The target is the POLO box domain of mouse serine/threonine-protein kinase PLK3.

Target sequence: LLLQWVKTDQALLMLFSDGTVQVNFYGDHTKLILSGWEPLLVTFVARNRSACTYLASHLRQLGCSPDLRQRLRYALRLLRDQSP

Starting nanobody (VHH), numbered sequentially like the target: QVQLQESGGGLVQAGGSLRLSCTTSGRTYSTQAMSWFRQAPGEEREFVGAIRLITDSTYYADSVKGRFTISRDNAKNTFYLQMNSLKTEDTAVYYCAASQRFSLRDEDNYPYWGQGTQVTVSS

Predicted complex (target, then binder):
């Protein structure tokens, strides 16, 4: 069930009732899916619909592709910037 | 479906420190924020601070900023409020609360509440 959403000039961020956050990027048709919170899982869906799932802790420790890093940073900043 | 239990309240002299704990259980995977609110006698309940779980970012009311710190220990399912440089005006019942939504300050967005723990700051 969709609880809330935020639309920006670059993406649509959606919060679902199971705690999942999905971010759809308009320009390149990629998606991020943030799910769980212990551990936090990050799924990146590329424009060809291929998907990879990572532990967020692994991405912080080992790094990730520039494409994933940029989109993940954007999504996390958008979440941090939601009005308290 | 989320159960919350506060502990750690008590009597402390002004200038002192106290750490409150909030233990969580139940359906925690859908929780987006954990917060502390407080209510002094005869006052409306007021926001103290919160943590947004997916980002680990913390937010504080201006009256406590710089003196209070929120943290968590996921292994223990426990959420903390460290209160330093306490003032008599910090005297209140402190509640932890959990929300599935992005809004942090609005108590109406919190369906789950603990029973409260009393904090008394003497001069």
């Amino acid at each position: 069930l969709l609880l809330q959403w935020v639309k920006t000039d670059q993406a649509l961020l959606m919060l679902f009732s199971d705690g999942t956050v999905q971010v759809n990027f308009y320009g390149d048709h990629t998606k991020l899916i943030l799910s769980g919170w212990e551990p936090l899982l990050v799924t990146f869906v590329a424009r060809n619909r291929s998907a990879c799932t990572y532990l967020a802790s692994h991405l912080r420790q080992l790094g990730c592709s520039p494409d994933l890093r940029q989109r993940l940073r954007y999504a996390l900043r958008l979440l941090r910037d939601q009005s308290p | 479906q989320v159960q919350l239990q506060e502990s750690g309240g008590g009597l402390v002299q002004a200038g002192g420190s106290l750490r409150l704990s909030c233990t969580t259980s139940g359906r925690t995977y859908s929780t987006q924020a954990m917060s502390w609110f407080r209510q002094a006698p005869g006052e409306e309940r007021e926001f103290v601070g919160a943590i947004r779980l997916i980002t680990d970012s913390t937010y504080y009311a201006d009256s406590v900023k710089g003196r209070f710190t929120i943290s968590r220990d996921n292994a223990k399912n426990t959420f903390y409020l460290q209160m330093n440089s306490l003032k008599t005006e910090d005297t209140a019942v402190y509640y932890c609360a959990a929300s599935q939504r992005f809004s942090l300050r609005d108590e109406d967005n919190y369906p789950y509440w603990g029973q409260g723990t009393q904090v008394t700051v003497s001069s």

The structures and binding effects described here may be plausible, but all are computed rather than measured.

## Candidate 1: S30H

S30, in the binder's CDR1, rests against D18 in a target loop, and S30H gives it an imidazole ring. By the model, this candidate is less likely to bind than the starting design, which remains the parent. No reliable binding pose emerges, so the contacts cannot explain the loss.

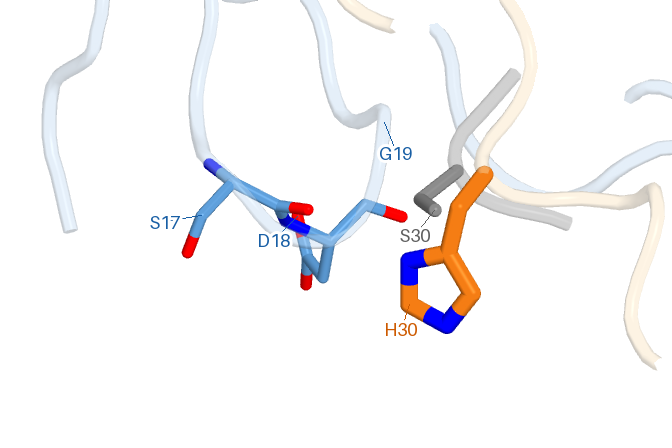
S30H beside target S17, D18 and G19, with the old side chain in gray, the new one in orange and target residues in blue. Throughout, dashed lines are the polar contacts of just the one model drawn; the description keeps to bonds found in a majority of the models.

## Candidate 2: Y29F+I54A

Binder Y29, which touches target D18 and W37, loses its hydroxyl. In CDR2, I54 is shortened where it meets target V21, L34, L40 and L79. Predicted binding becomes far less likely, and the pair is discarded. The binder cannot be placed with confidence. Alanine may leave the hydrophobic patch underfilled, but the effects of the two substitutions cannot be separated.

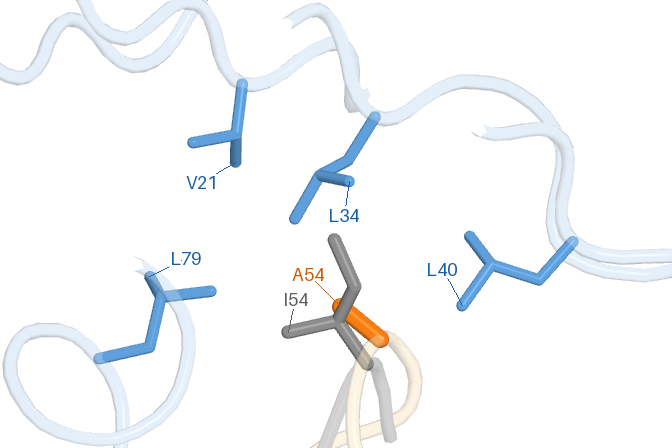
I54A among target V21, L34, L40 and L79.

## Candidate 3: F102L

F102 in CDR3 contacts target Q4, L13, L15, L79 and Q82, and its backbone hydrogen-bonds to Q4. With leucine here, the model finds the design more likely to bind, and it becomes the parent. L102 keeps the hydrogen bond but packs against only Q4 and L15, while binder I54 loses target L34. Leucine suits a nonpolar surface, yet these reduced contacts do not explain the gain.

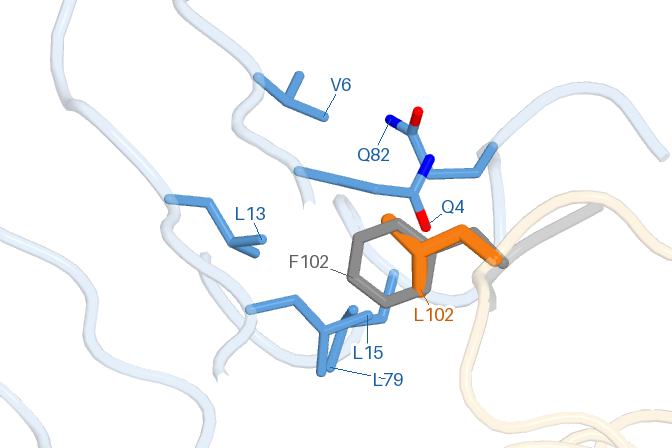
F102L with target Q4, L13, L15, L79 and Q82.

## Candidate 4: S30I

S30I puts a branched, nonpolar side chain in place of the binder serine touching target D18. The candidate is computed to be less likely to bind and is set aside. I30 now lies against target G36, W37, E38 and L40, with a backbone hydrogen bond to G36. Meanwhile, binder Q32 loses target L15 and G19, and binder N74 loses its hydrogen bond to target E38. The rearrangement of CDR1 may cost more than the new packing repays.

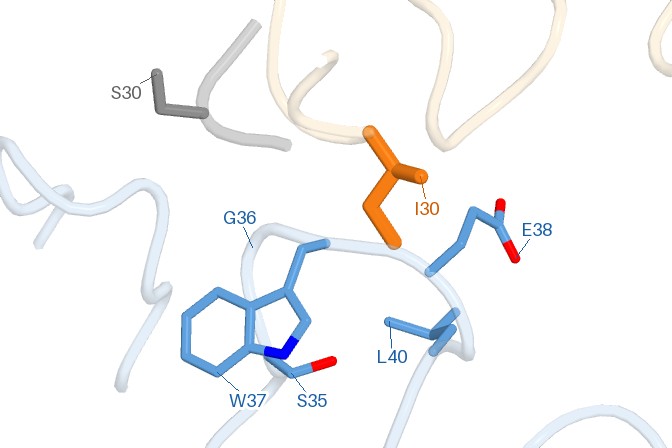
S30I near target G36, W37, E38 and L40, with the old binder superimposed on the new pose.

## Candidate 5: Q32L

Binder Q32 lies against target L15 and hydrogen-bonds to the backbone of target G19. Replacing it with leucine makes binding far less likely in the model, so glutamine stays. There is no dependable pose to inspect. Leucine has similar bulk but no amide, which suggests that the polar interaction matters.

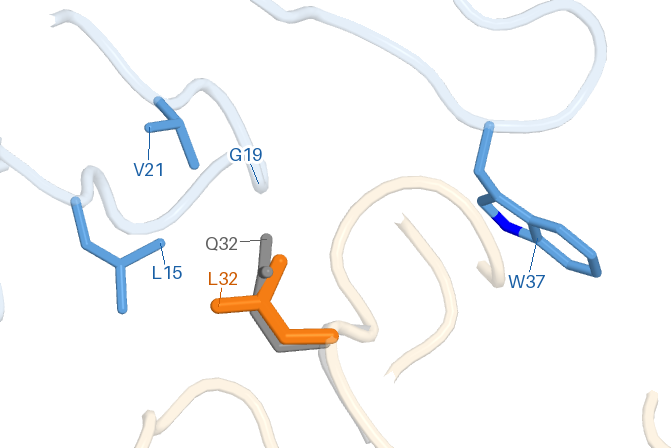
Q32L near target L15, G19, V21 and W37.

## Candidate 6: S30I+M34I

The substitution of binder S30, next to target D18, returns alongside one at M34, a CDR1 residue with no consistent target contact. Together they yield a design predicted to be more likely to bind, and both are carried forward. This time I30 stays on D18. Binder T28 and framework F79 gain contact with target W37, and binder L102 reaches target Q82.

Only M34I distinguishes this candidate from candidate 4, so it helps when I30 is present. It probably acts indirectly, by influencing how CDR1 sits.

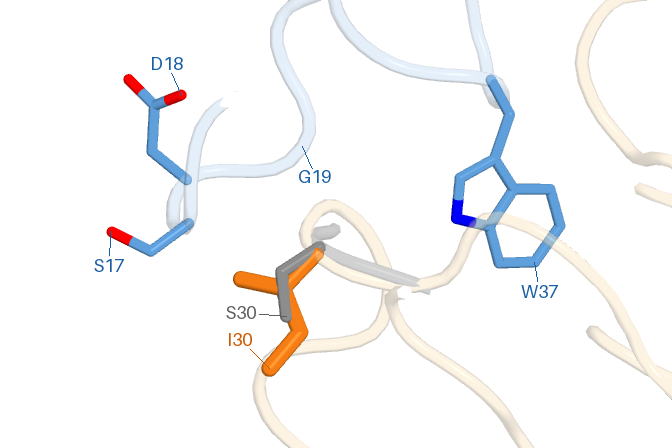
S30I with target S17, D18, G19 and W37.

## Candidate 7: Y29R

In the new parent, Y29 only grazes target D18, G19 and W37. Arginine here leaves the modelled likelihood of binding about the same and is not adopted. R29 brushes a longer stretch, including acidic target E38, without settling against it. Such loose contact may explain why the position tolerates very different chemistry.

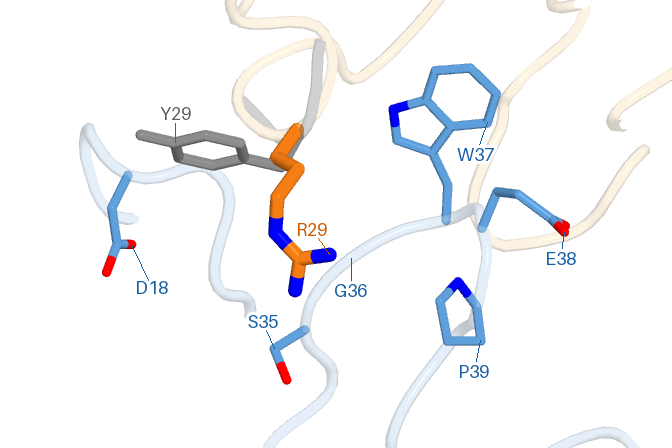
Y29R near target D18 and the stretch from S35 to P39.

## Candidate 8: Q32Y+Q100Y

Two binder glutamines become tyrosines: Q32, which contacts target L15 and G19, and Q100 in CDR3, which hydrogen-bonds to the backbone of target S17. The model judges the result far less likely to bind, and the parent stands. The pose shifts, with Y100 keeping the S17 bond and packing against target L3 and S17, while Y32 finds no stable partner. Losing Q32 is a plausible cause, given candidate 5, although Q100Y may contribute.

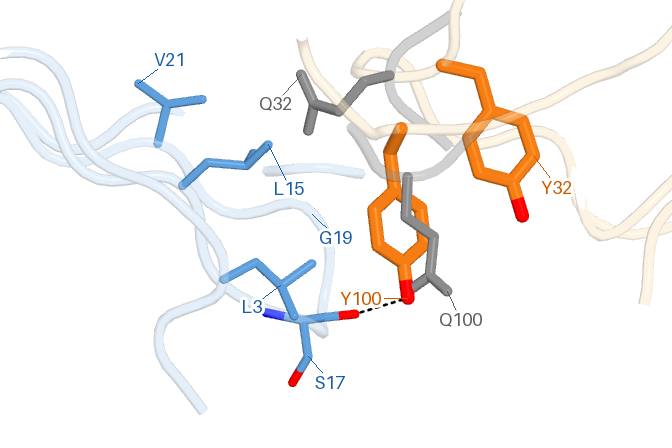
Q32Y+Q100Y with target L3, L15, S17, G19 and V21.

## Candidate 9: T31E+L104I

Binder T31, in light contact with target W37, gains a negative charge, while binder L104, resting on target P84, changes its branching. This pair is far less likely to bind by prediction and is dropped. I104 moves to target S83. The backbones of binder E31 and Y29 hydrogen-bond to W37, but binder T28 loses its hold there, and Q32 loses its bond to target G19. Disturbance of CDR1 may be responsible, though neither substitution is tested alone.

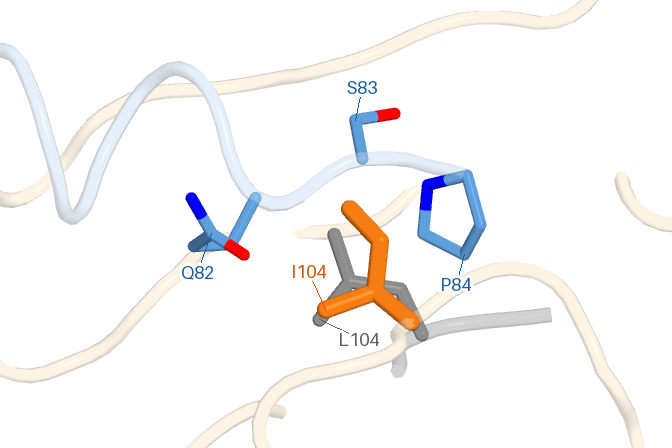
L104I beside target Q82, S83 and P84.

## Candidate 10: I30H

Histidine replaces binder I30 against target D18. Binding is predicted to be less likely, so isoleucine is retained. H30 still touches D18, but binder I54 loses target V21 and L40, and binder F79 loses target W37. Position 30 seems to matter through its effect on packing elsewhere.

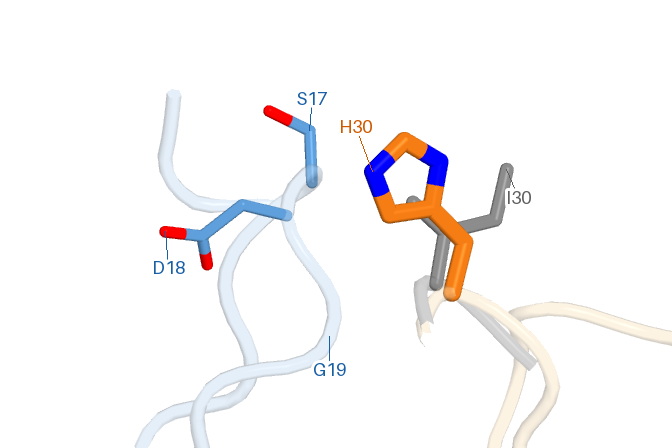
I30H beside target S17, D18 and G19.

## Candidate 11: L102F

Binder L102 now contacts target Q4, L15 and Q82, and L102F restores the original ring. The model rates this candidate about as likely to bind as the parent, which keeps leucine. F102 regains target L13 and L79, while binder T55 trades target L76 for R80 and binder S57 loses R80. The advantage of leucine in candidate 3 apparently depends on the surrounding sequence.

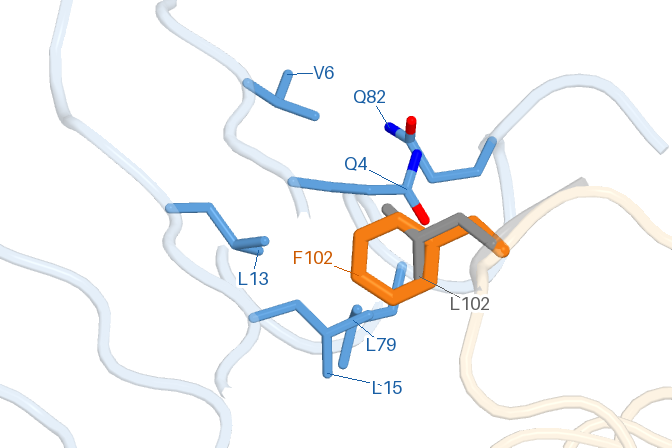
L102F among target Q4, L13, L15, L79 and Q82.

## Candidate 12: N109D

N109D adds a negative charge at a CDR3 position with no lasting target contact. The computed likelihood of binding hardly moves, and the parent is unchanged. D109 also stays clear of the target, which probably explains the neutral result despite some reshuffling of contacts around target W37.

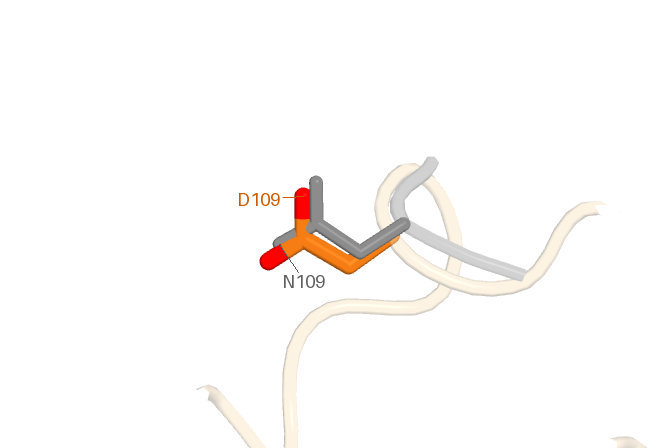
N109D, with no target residue near enough to be shown.

## Candidate 13: I30S+L102F

Two binder positions revert to their starting residues: I30, on target D18, and L102, on target Q4, L15 and Q82. The combination is far less likely to bind in the model and is rejected. S30 still touches D18 and F102 again reaches target L13 and L79, but binder I54 loses target V21 and L40.

Since L102F alone is neutral in this parent, the comparison points to I30S. As with histidine, the cost may lie in poorer packing around I54.

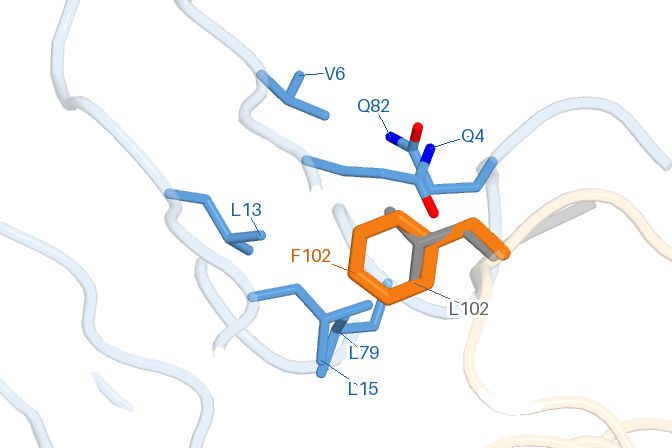
The L102F half of the pair, with target Q4, L13, L15, L79 and Q82.

## Candidate 14: I54R

Binder I54 sits against target V21, L40 and L79, and I54R makes it long and charged. Less likely to bind by the model, this candidate does not replace the parent. R54 hydrogen-bonds to the backbone of target G19 and G36 and lies along L34, S35 and L40, leaving V21 and L79. The new bonds probably fail to offset placing a charge in a largely hydrophobic site.

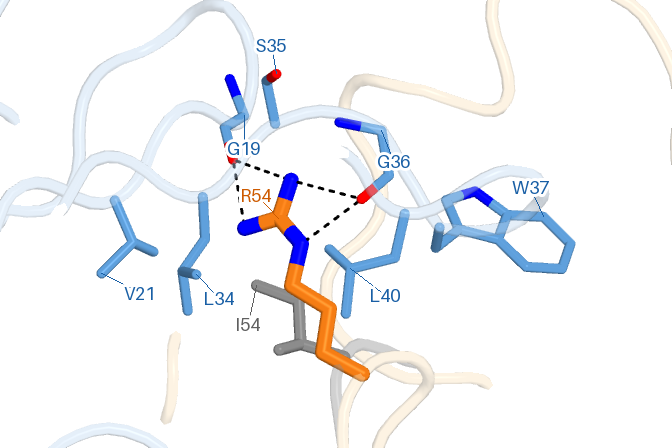
I54R with target G19, V21, L34, G36, L40 and L79.

## Candidate 15: L102M+S103Y

These neighboring CDR3 substitutions replace L102, which contacts target Q4, L15 and Q82, and S103, which skims target S83 and P84. The predicted likelihood of binding falls sharply, and neither is kept. M102 holds Q4 and gains target L13 but gives up L15 and Q82, while Y103 packs against Q4 and hydrogen-bonds to it. Either the flexible methionine or the bulky tyrosine could unsettle the loop's fit.

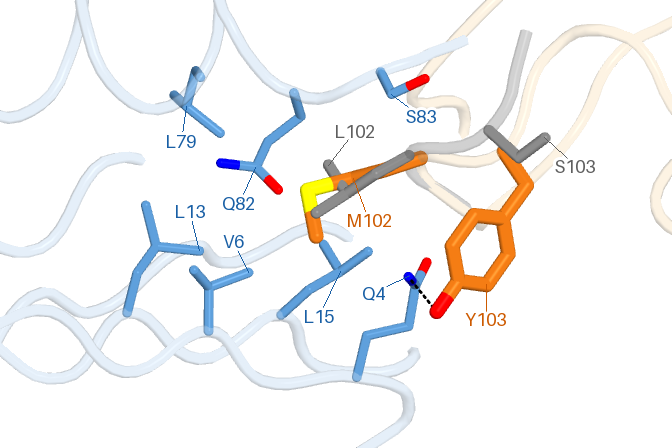
L102M+S103Y near target Q4, L13, L15, Q82 and S83.

## Candidate 16: R105L

R105 in CDR3 leans on target P84, and R105L removes its charge. The model finds binding slightly more likely, making this the new parent. L105 touches the same proline and no other contacts change. A nonpolar side chain may simply be a better partner for the proline ring.

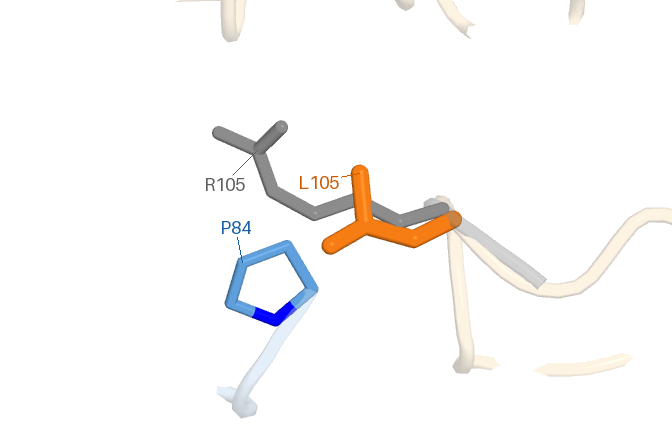
R105L beside target P84.

## Candidate 17: I30S+R101E

Binder I30, on target D18, returns to serine. The charge is also reversed at binder R101, which hydrogen-bonds to the backbone of target L3 and lies against Q4. This candidate is predicted to be far less likely to bind and goes no further. Its pose is too uncertain to interpret. Because I30S is already implicated in a large loss, the effect of R101E remains unknown.

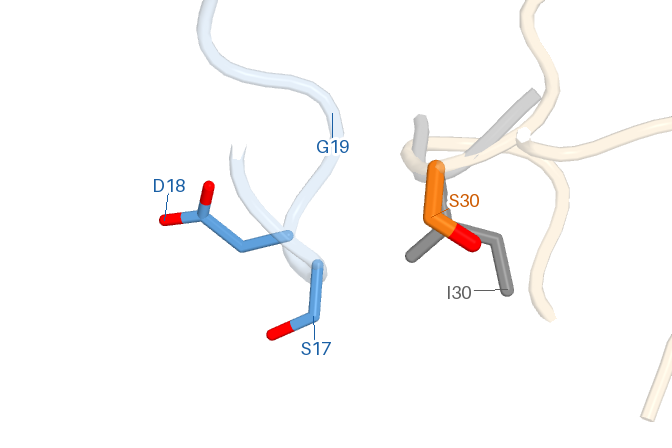
I30S beside target S17, D18 and G19.

## Candidate 18: L102F

Phenylalanine again replaces binder L102 against target Q4, L15 and Q82, now with L105 nearby in CDR3. By the model, the design is more likely to bind, and the substitution is kept. F102 preserves the backbone bond to Q4 and adds target L13 and L79. Binder T31 gains a backbone hydrogen bond to target W37, although binder I54 loses target V21.

This candidate differs from candidate 11 only by R105L. Leucine at 105 may let the loop benefit from the larger ring, but F102 touches the same residues in both, so its contacts do not reveal how.

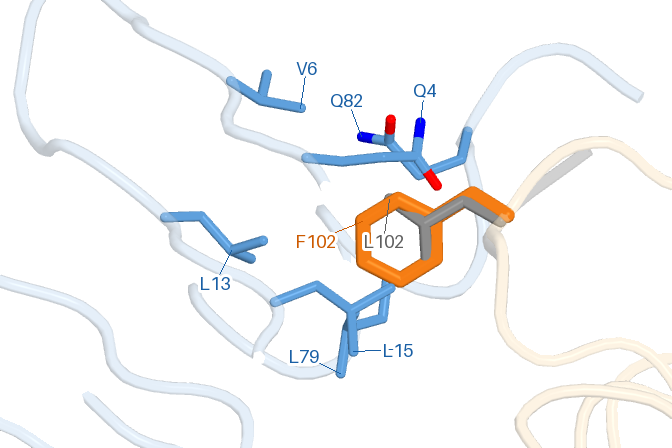
L102F with target Q4, V6, L13, L15, L79 and Q82.

## Candidate 19: L53Y

L53 in CDR2 rests on target W37, and L53Y offers that tryptophan an aromatic partner. The computed outcome is a design far less likely to bind, so leucine remains. Y53 packs against W37 and hydrogen-bonds to it and to the backbone of target E38. However, binder T28 and T31 both lose their backbone bonds to W37, suggesting that the larger side chain disrupts the hold of CDR1.

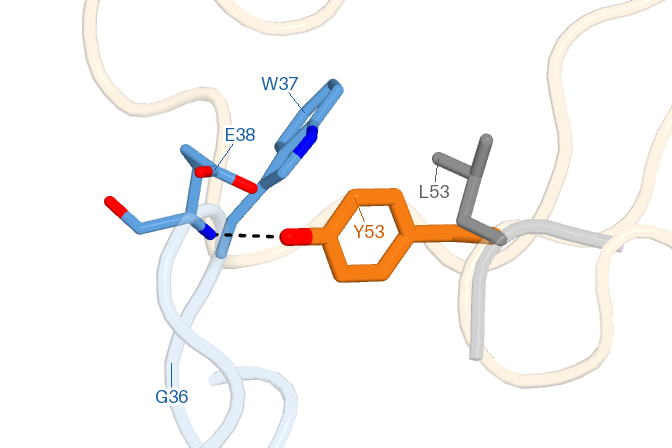
L53Y beside target G36, W37 and E38.

## What the target asks of a binder

The best design overall is candidate 18, which carries S30I+M34I+R105L, with position 102 back at its original phenylalanine. Its interface is confidently predicted, and by the model it is far more likely to bind than the starting nanobody.

Final sequence: QVQLQESGGGLVQAGGSLRLSCTTSGRTYITQAISWFRQAPGEEREFVGAIRLITDSTYYADSVKGRFTISRDNAKNTFYLQMNSLKTEDTAVYYCAASQRFSLLDEDNYPYWGQGTQVTVSS

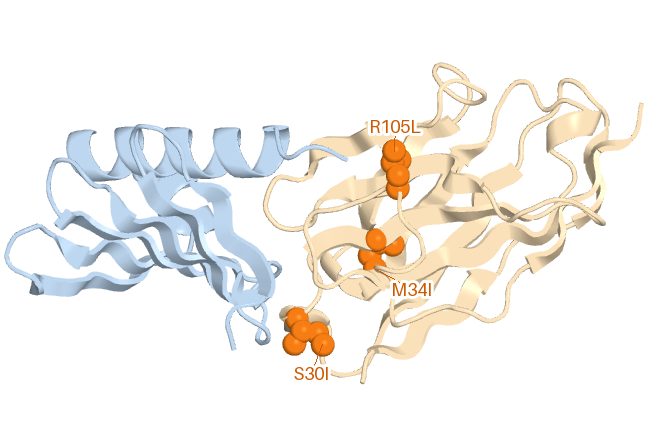
The final complex, with the target in pale blue, the binder in pale orange and side chains that differ from the start as orange spheres.

The predictions favor nonpolar side chains over the target's hydrophobic surface: binder I54 on target L40 and L79, F102 on target L13, L15 and L79, and L104 and L105 on target P84. Position 102 accepts leucine or phenylalanine, with the ring preferred once L105 is present. Target W37 is another focus, surrounded by binder T28, L53, R72 and F79 and held by the CDR1 backbone. Within CDR1, isoleucine is favored at 30 when paired with isoleucine at 34.

Polar contacts complete the modelled interface. Binder Q32, R52, Q100 and R101 hydrogen-bond to the target backbone at G19, Q82, S17 and L3, respectively, and the evidence for keeping glutamine at 32 is the most direct. Binder positions 29 and 109 appear more tolerant.

The predictions argue against arginine at binder position 54, tyrosine at 53, leucine at 32, and serine or histidine at 30 once I34 is in place. They also caution against gaining local contacts at the expense of the existing hydrogen bonds to target G19 and W37.